# Side-chain swaps in a nanobody against the endoribonuclease YbeY

An aspartate set among greasy neighbours is the most distinctive feature of this site. The target is the endoribonuclease YbeY from Actinomycetota, an enzyme family known for its role in ribosomal RNA maturation. The binder is a nanobody of 112 residues. Both chains are numbered sequentially from their first residue as shown.

Target sequence: MFVADEQSEVDIPVDHYGALSRYVLETEGVTGDVEFALLFVDEPVMADLNQTHMGKSGPTDVLAFPIDDDLGQVGRSPDGGSRRPATRDPVAMPGPRLLGDVVVCPTVASSNAAGNKGSYPHHDGSTRAEIDLLVVHGILHVLGHDHAEPGEEAIMKAAERRLLDGFAQRSGGDSR

Starting binder sequence: EVQLVESGGGLVQAGGSLRLSCVASGINIDMGYFAWYRQPPGNERDWVATIGIIWTKYADSVKGRFTVSRDNAKNTLYLQMNSLEPEDTATYYCWDYKSRIWGQGTLVTVSS

Predicted structure:
Amino acid sequence: MFVADEQSEVDIPVDHYGALSRYVLETEGVTGDVEFALLFVDEPVMADLNQTHMGKSGPTDVLAFPIDDDLGQVGRSPDGGSRRPATRDPVAMPGPRLLGDVVVCPTVASSNAAGNKGSYPHHDGSTRAEIDLLVVHGILHVLGHDHAEPGEEAIMKAAERRLLDGFAQRSGGDSR
Amino acid sequence: EVQLVESGGGLVQAGGSLRLSCVASGINIDMGYFAWYRQPPGNERDWVATIGIIWTKYADSVKGRFTVSRDNAKNTLYLQMNSLEPEDTATYYCWDYKSRIWGQGTLVTVSS
Repeated sequence: MFVADEQSEVDIPVDHYGALSRYVLETEGVTGDVEFALLFVDEPVMADLNQTHMGKSGPTDVLAFPIDDDLGQVGRSPDGGSRRPATRDPVAMPGPRLLGDVVVCPTVASSNAAGNKGSYPHHDGSTRAEIDLLVVHGILHVLGHDHAEPGEEAIMKAAERRLLDGFAQRSGGDSR
Repeated sequence: EVQLVESGGGLVQAGGSLRLSCVASGINIDMGYFAWYRQPPGNERDWVATIGIIWTKYADSVKGRFTVSRDNAKNTLYLQMNSLEPEDTATYYCWDYKSRIWGQGTLVTVSS
């Protein structure tokens, strides 16, 4: 796992987001040697990514690039054929398991932060609270969560709140 | 159908350079995650390098000597290999993480 800050408009505590990302992966049951990248980029870079990968103009606050690295069927035969290519199960391959990337634009997040106050119990409208949410949201997408349907959205939002609350208690030392 | 075809392998002297190509069809190379692996004669496949959306990573044995890149206009992944050593002798494969498809491989032989 690595975290890179490729912008200078917003002060990014890289160690905090490394800890948050690690907490989310561990709490969600991701074990072993895995590769995951969290990148903070400026608006021009995000706009390019958003155009290239989503077909949309302008920057957005977060993009998630999951690898379909779970055991989904590739080269599966409808039946009776079993004519699969020389594809190997990636779990048996050497090297770390690749999960995917989360890319955040802190400038866009900062402009949205106040309007998203209360999105989870301790979201105070600050840029930090908004970026925390975007990072958790992006990682859940990388792990295969979706919110296209109402039931999936509710599950994903509940997971976001649980993770953000759990991390805040752990890092805040709220044992009192 | 996803297909990956490697080329550019051959015989090269130690200290030399070689560039491998992996031409993709059925997928868009600029939108995915790809790797180079190599299989030395009589050995298992070893990871060489991975290219993500906006990052690259390398095995320690090739850092500073090998560079992975992509050319979106040609839908092609490259592996530039410099300062080649006899232990780099292997069949080199490209790998698509999403479709889990290997290419057929291209043989690189580095003579001492």

The aspartate is target Asp101, on a strand. Around it lie Phe2, Ala37, Leu39, Phe65 and Val103 on strands, Leu49, Thr52 and His53 on a helix, and loops carrying Glu35, Ile67, Asp68, Met93, Pro94 and Leu98. In the starting model, binder Tyr33 (CDR1) and Trp55 (CDR2) both hydrogen-bond to Asp101, Lys57 (CDR2) forms a salt bridge with Glu35, and Tyr97 (CDR3) lies against Ile67 and Leu98. The structures are computed models, and the direction of each binding change is likewise a computational prediction that no measurement has confirmed.

## Trial 1: Tyr97 to Leu with Arg100 to Tyr

This trial makes two swaps in CDR3, Tyr97 to Leu and Arg100 to Tyr. Benchmarked against the running best, here the starting design, the double variant is predicted to rank lower for binding, so the start is retained. Before the swaps, Tyr97 rests on target Ile67 and Leu98, while Arg100 only grazes Asp68, Asp70, Leu71 and Thr87. Afterwards the model places neither new side chain reliably, so the contacts cannot explain the loss or divide it between the two swaps.

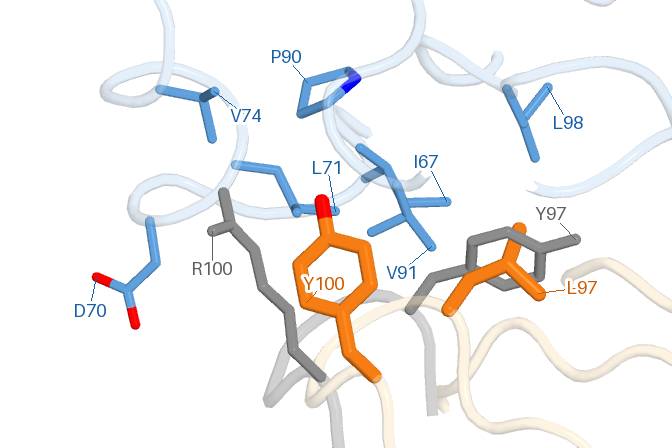
Tyr97 to Leu and Arg100 to Tyr near target residues including Ile67, Leu71 and Leu98, with the old side chains in gray, the new in orange and the target's in blue. Here and below, any dashes link polar atoms that lie close in one sampled model; the text goes by what most predictions agree on, which may be fewer bonds.

## Trial 2: Tyr33 to Asp with Ser99 to Thr

The swaps are Tyr33 to Asp in CDR1 and Ser99 to Thr in CDR3. The double variant is thought to leave this binder about as able to bind the target, by prediction, and the starting design stays the running best. Tyr33 had hydrogen-bonded to Asp101 and to the backbone of Phe65 and Asp101. Asp33 keeps only Ile67 and Leu98 and brings a second negative charge close to Asp101. Residue 99 has no steady target contact either way. The pose also shifts: Tyr37 and Lys57 lose contacts, while Ile54 gains Leu49 and Val103 and Trp55 gains Leu39. These new nonpolar contacts perhaps offset the charge clash.

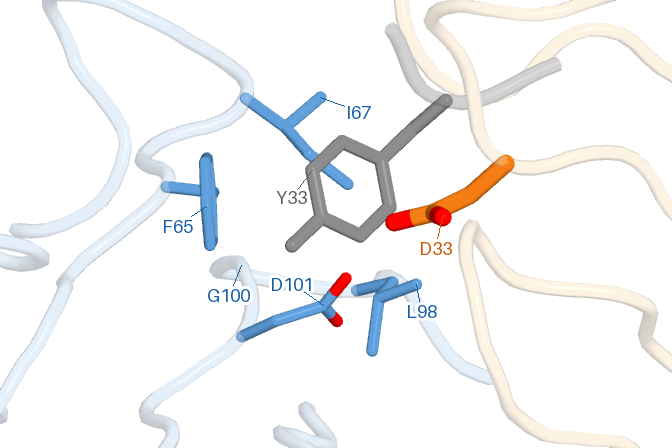
Tyr33 to Asp, with target residues Phe65, Ile67, Leu98, Gly100 and Asp101.

## Trial 3: Asp30 to Glu

The single swap is Asp30 to Glu in CDR1. Against the running best, the Glu30 variant wins on predicted affinity, and it is carried forward. Asp30 merely skims Thr52 and His53 on the target's helix, whereas Glu30 settles against Thr52. Glutamate keeps the negative charge and is one carbon longer, so extra reach is a plausible reason. The gain comes even though Tyr33 loses its hydrogen bond to the backbone of Asp101.

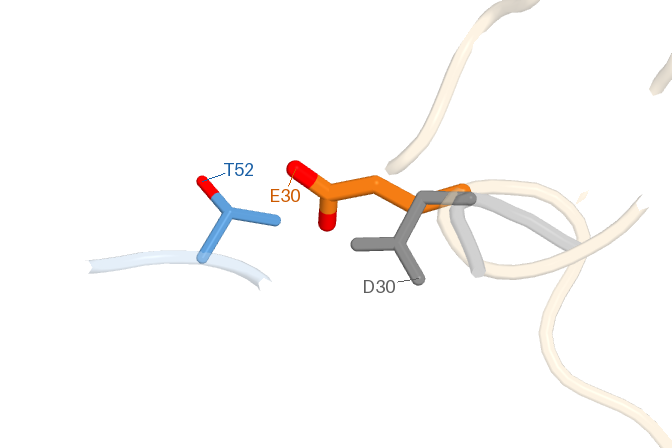
Asp30 to Glu, with target residue Thr52.

## Trial 4: Tyr97 to Phe with Arg100 to Trp

Two CDR3 swaps are made on the Glu30 design, Tyr97 to Phe and Arg100 to Trp. The interaction made by the double variant is predicted to lose strength against the running best, which remains the Glu30 design. Phe97 still lies against Ile67 and Leu98, as Tyr97 did. Trp100 leans on target Arg84, where Arg100 had only brushed Arg88, and Trp55 lets go of Phe2. Phenylalanine lacks tyrosine's hydroxyl and tryptophan lacks arginine's charge; either loss could matter, and this trial cannot separate them.

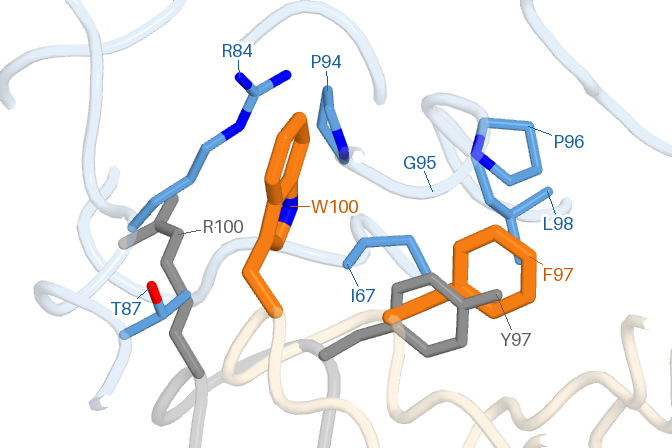
Tyr97 to Phe and Arg100 to Trp, with target residues including Ile67, Arg84, Pro96 and Leu98.

## Trial 5: Ile54 to Phe

The swap is Ile54 to Phe in CDR2. Benchmarked against the running best, the Phe54 variant is predicted to rank higher for binding, and it joins Glu30 in the running best. Ile54 touches only Leu39. Phe54 reaches Leu39, Leu49, Phe65, Asp101 and Val103, a largely nonpolar patch that a bigger, greasy ring probably fills better. Nearby, Trp47 gains Pro94, and Trp55 gains Glu35 but no longer packs against Asp101.

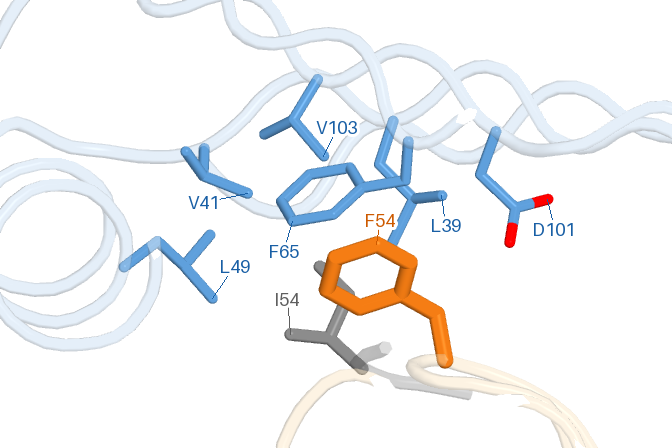
Ile54 to Phe, with target residues including Leu39, Leu49, Phe65, Asp101 and Val103.

## Trial 6: Thr56 to Lys

The swap is Thr56 to Lys in CDR2. The Lys56 variant is expected to leave this binder about as able to bind the target, and Thr56 is kept. Neither side chain makes a steady target contact. The added positive charge apparently finds no acidic partner within reach, which would fit the lack of a clear effect.

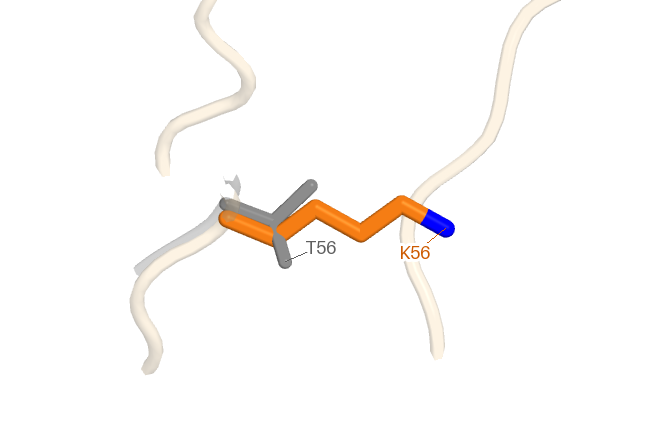
Thr56 to Lys, with no target residue close enough to be drawn.

## Trial 7: Tyr97 to Ile

The swap is Tyr97 to Ile in CDR3. Against the running best, the Ile97 variant loses on predicted affinity, and Tyr97 stays. Both side chains lie against Leu98, so the listed contacts do not account for the loss. Isoleucine is nonpolar but has neither the ring nor the hydroxyl of tyrosine, and the absence of one or both may be the cost.

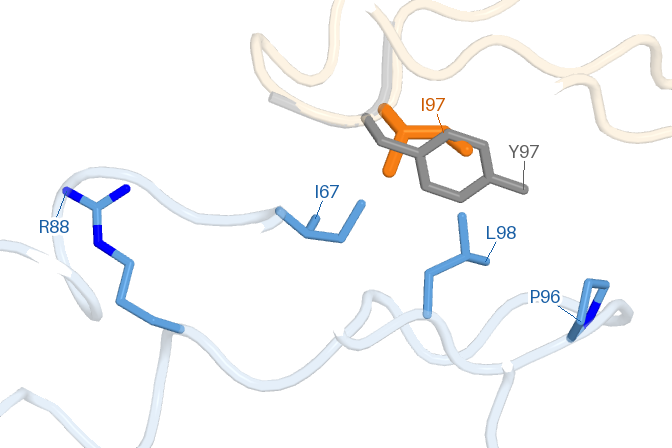
Tyr97 to Ile, with target residues Ile67, Arg88, Pro96 and Leu98.

## Trial 8: Tyr33 to Leu

The swap is Tyr33 to Leu in CDR1. The interaction made by the Leu33 variant is predicted to lose much of its strength against the running best, which keeps Tyr33. Tyr33 hydrogen-bonds to Asp101 and to the backbone of Phe65, and also touches Ile67 and Leu98. Leu33 touches only Leu39. The pose moves, and contacts from Met31 to Thr52, Trp47 to Pro94 and Phe54 to Phe65 disappear. Leucine's side chain cannot hydrogen-bond, a likely part of the cost, though Asp33 also gave up those bonds and came out level in the earlier design with Ile54.

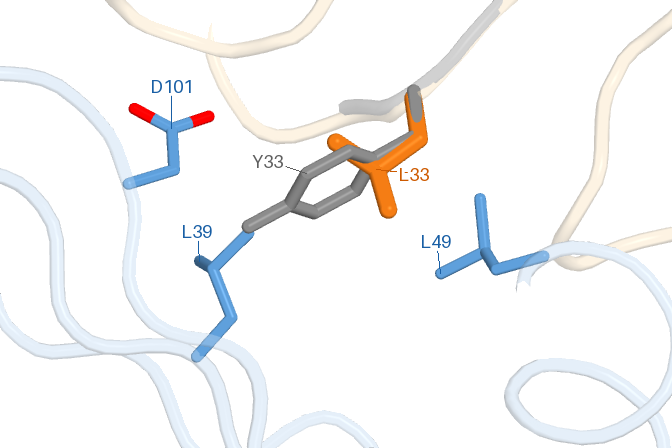
Tyr33 to Leu, the old binder laid onto the new pose, with target residues Leu39, Leu49 and Asp101.

## Trial 9: Ser99 to Ala with Arg100 to Lys

Two neighbouring CDR3 swaps are made, Ser99 to Ala and Arg100 to Lys. Benchmarked against the running best, the double variant is predicted to rank higher for binding, and both swaps are carried forward. Arg100 forms a salt bridge with target Asp68, and Lys100, also positively charged, forms one too. Residue 99 has no steady target contact before or after. The contacts therefore leave the gain unexplained, and neither swap can claim it alone.

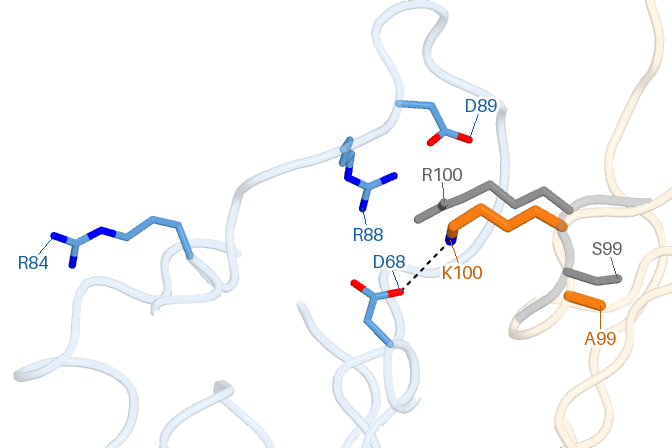
Ser99 to Ala and Arg100 to Lys, with target residues Asp68, Arg84, Arg88 and Asp89.

## Trial 10: Tyr97 to Arg

The swap is Tyr97 to Arg in CDR3. The Arg97 variant is thought to leave this binder far less able to bind the target, by prediction, and Tyr97 stays. On paper the new residue gains: it keeps Leu98, forms a salt bridge with Asp68 and hydrogen-bonds to the backbone of Pro96. Yet Glu30 loses Thr52, and Tyr33 and Thr50 both lose Leu98. Asp68 already pairs with Lys100, so a second positive charge there may add little to make up for those losses.

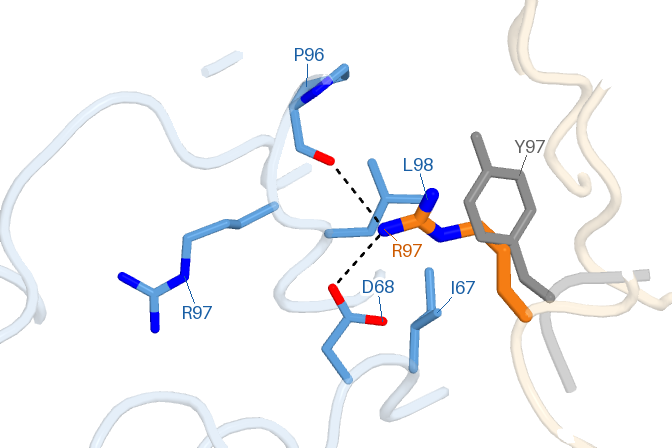
Tyr97 to Arg, with target residues including Ile67, Asp68, Pro96 and Leu98.

## Trial 11: Glu30 to Asp with Phe54 to Tyr

The swaps are Glu30 to Asp in CDR1, which restores the starting residue, and Phe54 to Tyr in CDR2. Against the running best, the double variant loses heavily on predicted affinity, so Glu30 and Phe54 remain. Asp30 scarcely reaches Thr52. Tyr54 keeps Leu39 and gains Val45, but gives up Leu49, Phe65, Asp101 and Val103. A polar hydroxyl may suit this greasy patch poorly, though the shorter acid at 30 could share the blame.

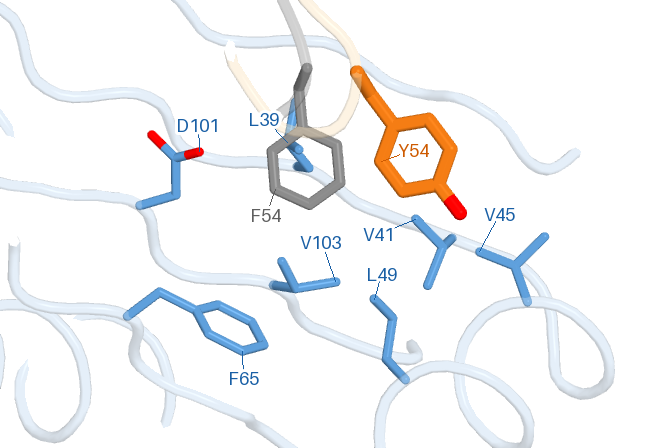
Phe54 to Tyr, with target residues including Leu39, Val45, Leu49, Phe65 and Val103.

## Trial 12: Met31 to Leu

The swap is Met31 to Leu in CDR1. The interaction made by the Leu31 variant is predicted to keep roughly the strength of the running best, and Met31 is retained. Both residues touch Thr52 and His53; methionine also meets Leu49, while leucine meets Phe65 instead. The two side chains are similar in size and both nonpolar, which probably makes them interchangeable here.

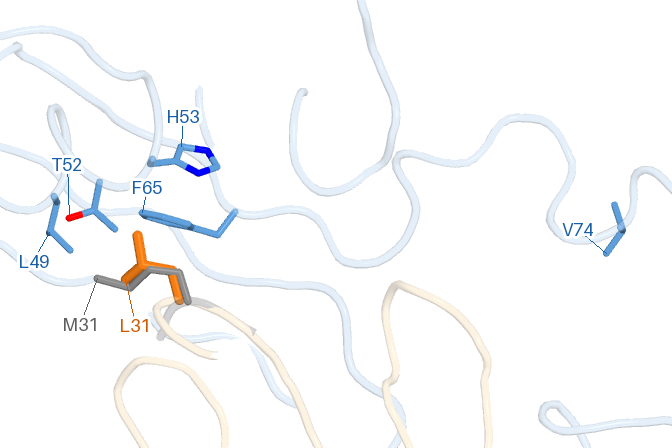
Met31 to Leu, with target residues including Leu49, Thr52, His53 and Phe65.

## Trial 13: Trp95 to Leu

The swap is Trp95 to Leu in CDR3. Benchmarked against the running best, the Leu95 variant is predicted to rank lower for binding, and Trp95 stays. Tryptophan lies against target Met93; leucine makes no steady contact with the target. The smaller side chain likely leaves part of Met93 uncovered.

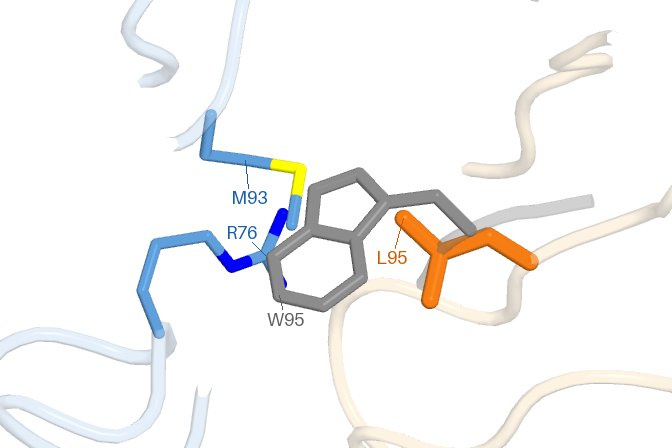
Trp95 to Leu, with target residues Arg76 and Met93.

## Trial 14: Asn28 to Thr

The swap is Asn28 to Thr in CDR1. The Thr28 variant is predicted to leave this binder about as able to bind the target, and Asn28 is kept. Neither residue has a steady target contact, and both are small, polar and uncharged, so a near-neutral result is unsurprising.

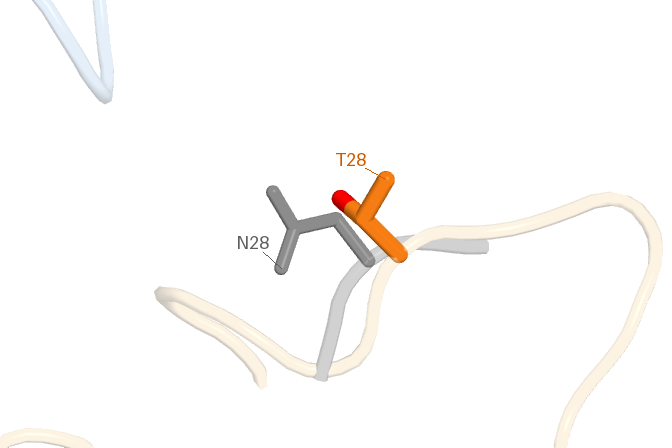
Asn28 to Thr, with no target residue close enough to be drawn.

## Trial 15: Tyr97 to Met

The swap is Tyr97 to Met in CDR3. Against the running best, the Met97 variant loses on predicted affinity, and Tyr97 stays. Met97 still rests on Leu98; Lys57 gains Pro96 while Thr50 loses Leu98. Methionine is long and greasy but, like isoleucine, lacks both ring and hydroxyl, which may be why it falls short.

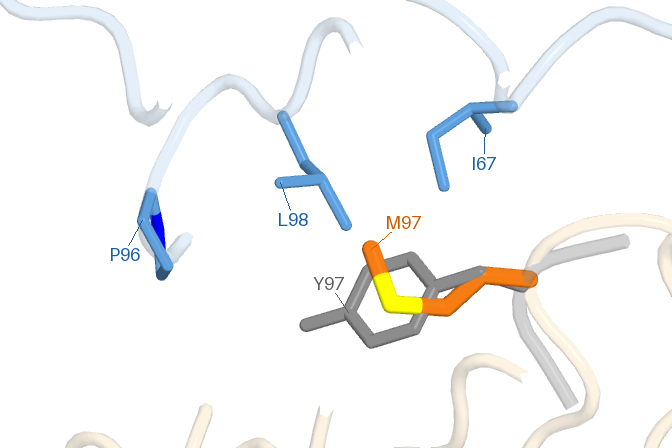
Tyr97 to Met, with target residues Ile67, Pro96 and Leu98.

## Trial 16: Tyr97 to Phe

The swap is Tyr97 to Phe in CDR3, this time alone. The interaction made by the Phe97 variant is predicted to lose strength against the running best, so Tyr97 stays. The contact with Leu98 is unchanged. Only the hydroxyl has gone, so its polarity probably matters, although the model shows no hydrogen bond from it to the target.

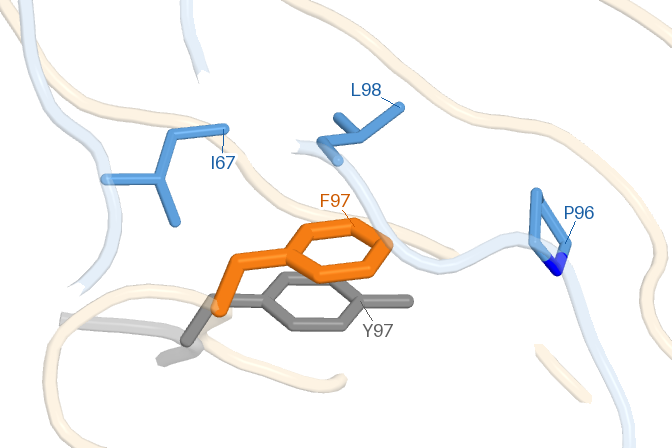
Tyr97 to Phe, with target residues Ile67, Pro96 and Leu98.

## Trial 17: Phe54 to Gly

The swap is Phe54 to Gly in CDR2. Benchmarked against the running best, the Gly54 variant is predicted to rank far lower for binding, and Phe54 stays. All five Phe54 contacts vanish, leaving a faint touch on Phe2. The pose shifts: Ile53 picks up Leu39 and Asp101, and Lys57 forms a salt bridge with target Asp33, but Glu30 and Met31 lose Thr52. Glycine has no side chain to fill the nonpolar patch, and the new contacts apparently do not compensate.

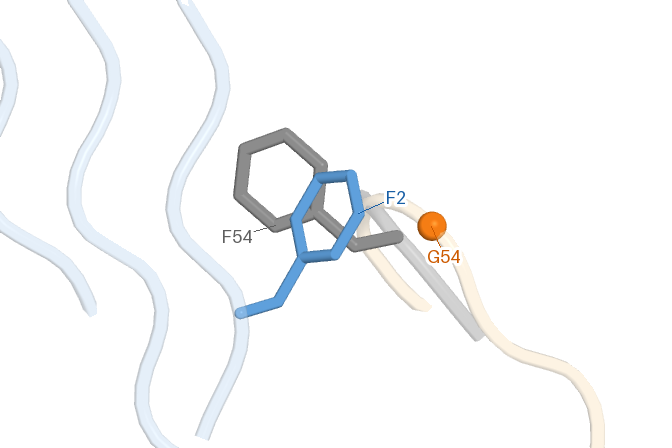
Phe54 to Gly, the old binder laid onto the new pose, with target residue Phe2.

## The final design

The best design carries Glu30, Phe54, Ala99 and Lys100, and is predicted to bind far better than the start.

Final binder sequence: EVQLVESGGGLVQAGGSLRLSCVASGINIEMGYFAWYRQPPGNERDWVATIGIFWTKYADSVKGRFTVSRDNAKNTLYLQMNSLEPEDTATYYCWDYKAKIWGQGTLVTVSS

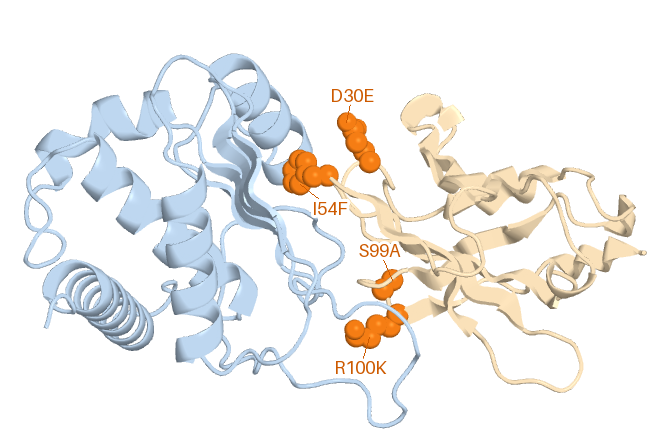
The whole final complex, with the target in pale blue, the binder in pale orange and the side chains that differ from the start as orange spheres.

## What this target wants from a binder

The predictions favor a large, wholly nonpolar aromatic at position 54, set into the patch formed by Leu39, Leu49, Phe65 and Val103. Glycine there is costly, and tyrosine looks poor, though it was tried only alongside a change at 30. Position 97 favors tyrosine itself: leucine, isoleucine, methionine, phenylalanine and arginine all fall behind, the leucine only in a paired trial. Contact with Leu98 is thus not enough, and a ring without its hydroxyl does not suffice.

At 33, tyrosine serves Asp101 and the backbone of Phe65, and leucine is best avoided; aspartate's level result, in a paired trial on an earlier design, leaves the rule less than absolute. Position 30 favors an acid long enough to reach Thr52, and 95 a broad aromatic over Met93. At 31, either methionine or leucine seems to do. A positive charge at 100 suits Asp68, with lysine favored over arginine only in company with alanine at 99. Positions 28 and 56, out of the target's reach, offer little in the swaps tried.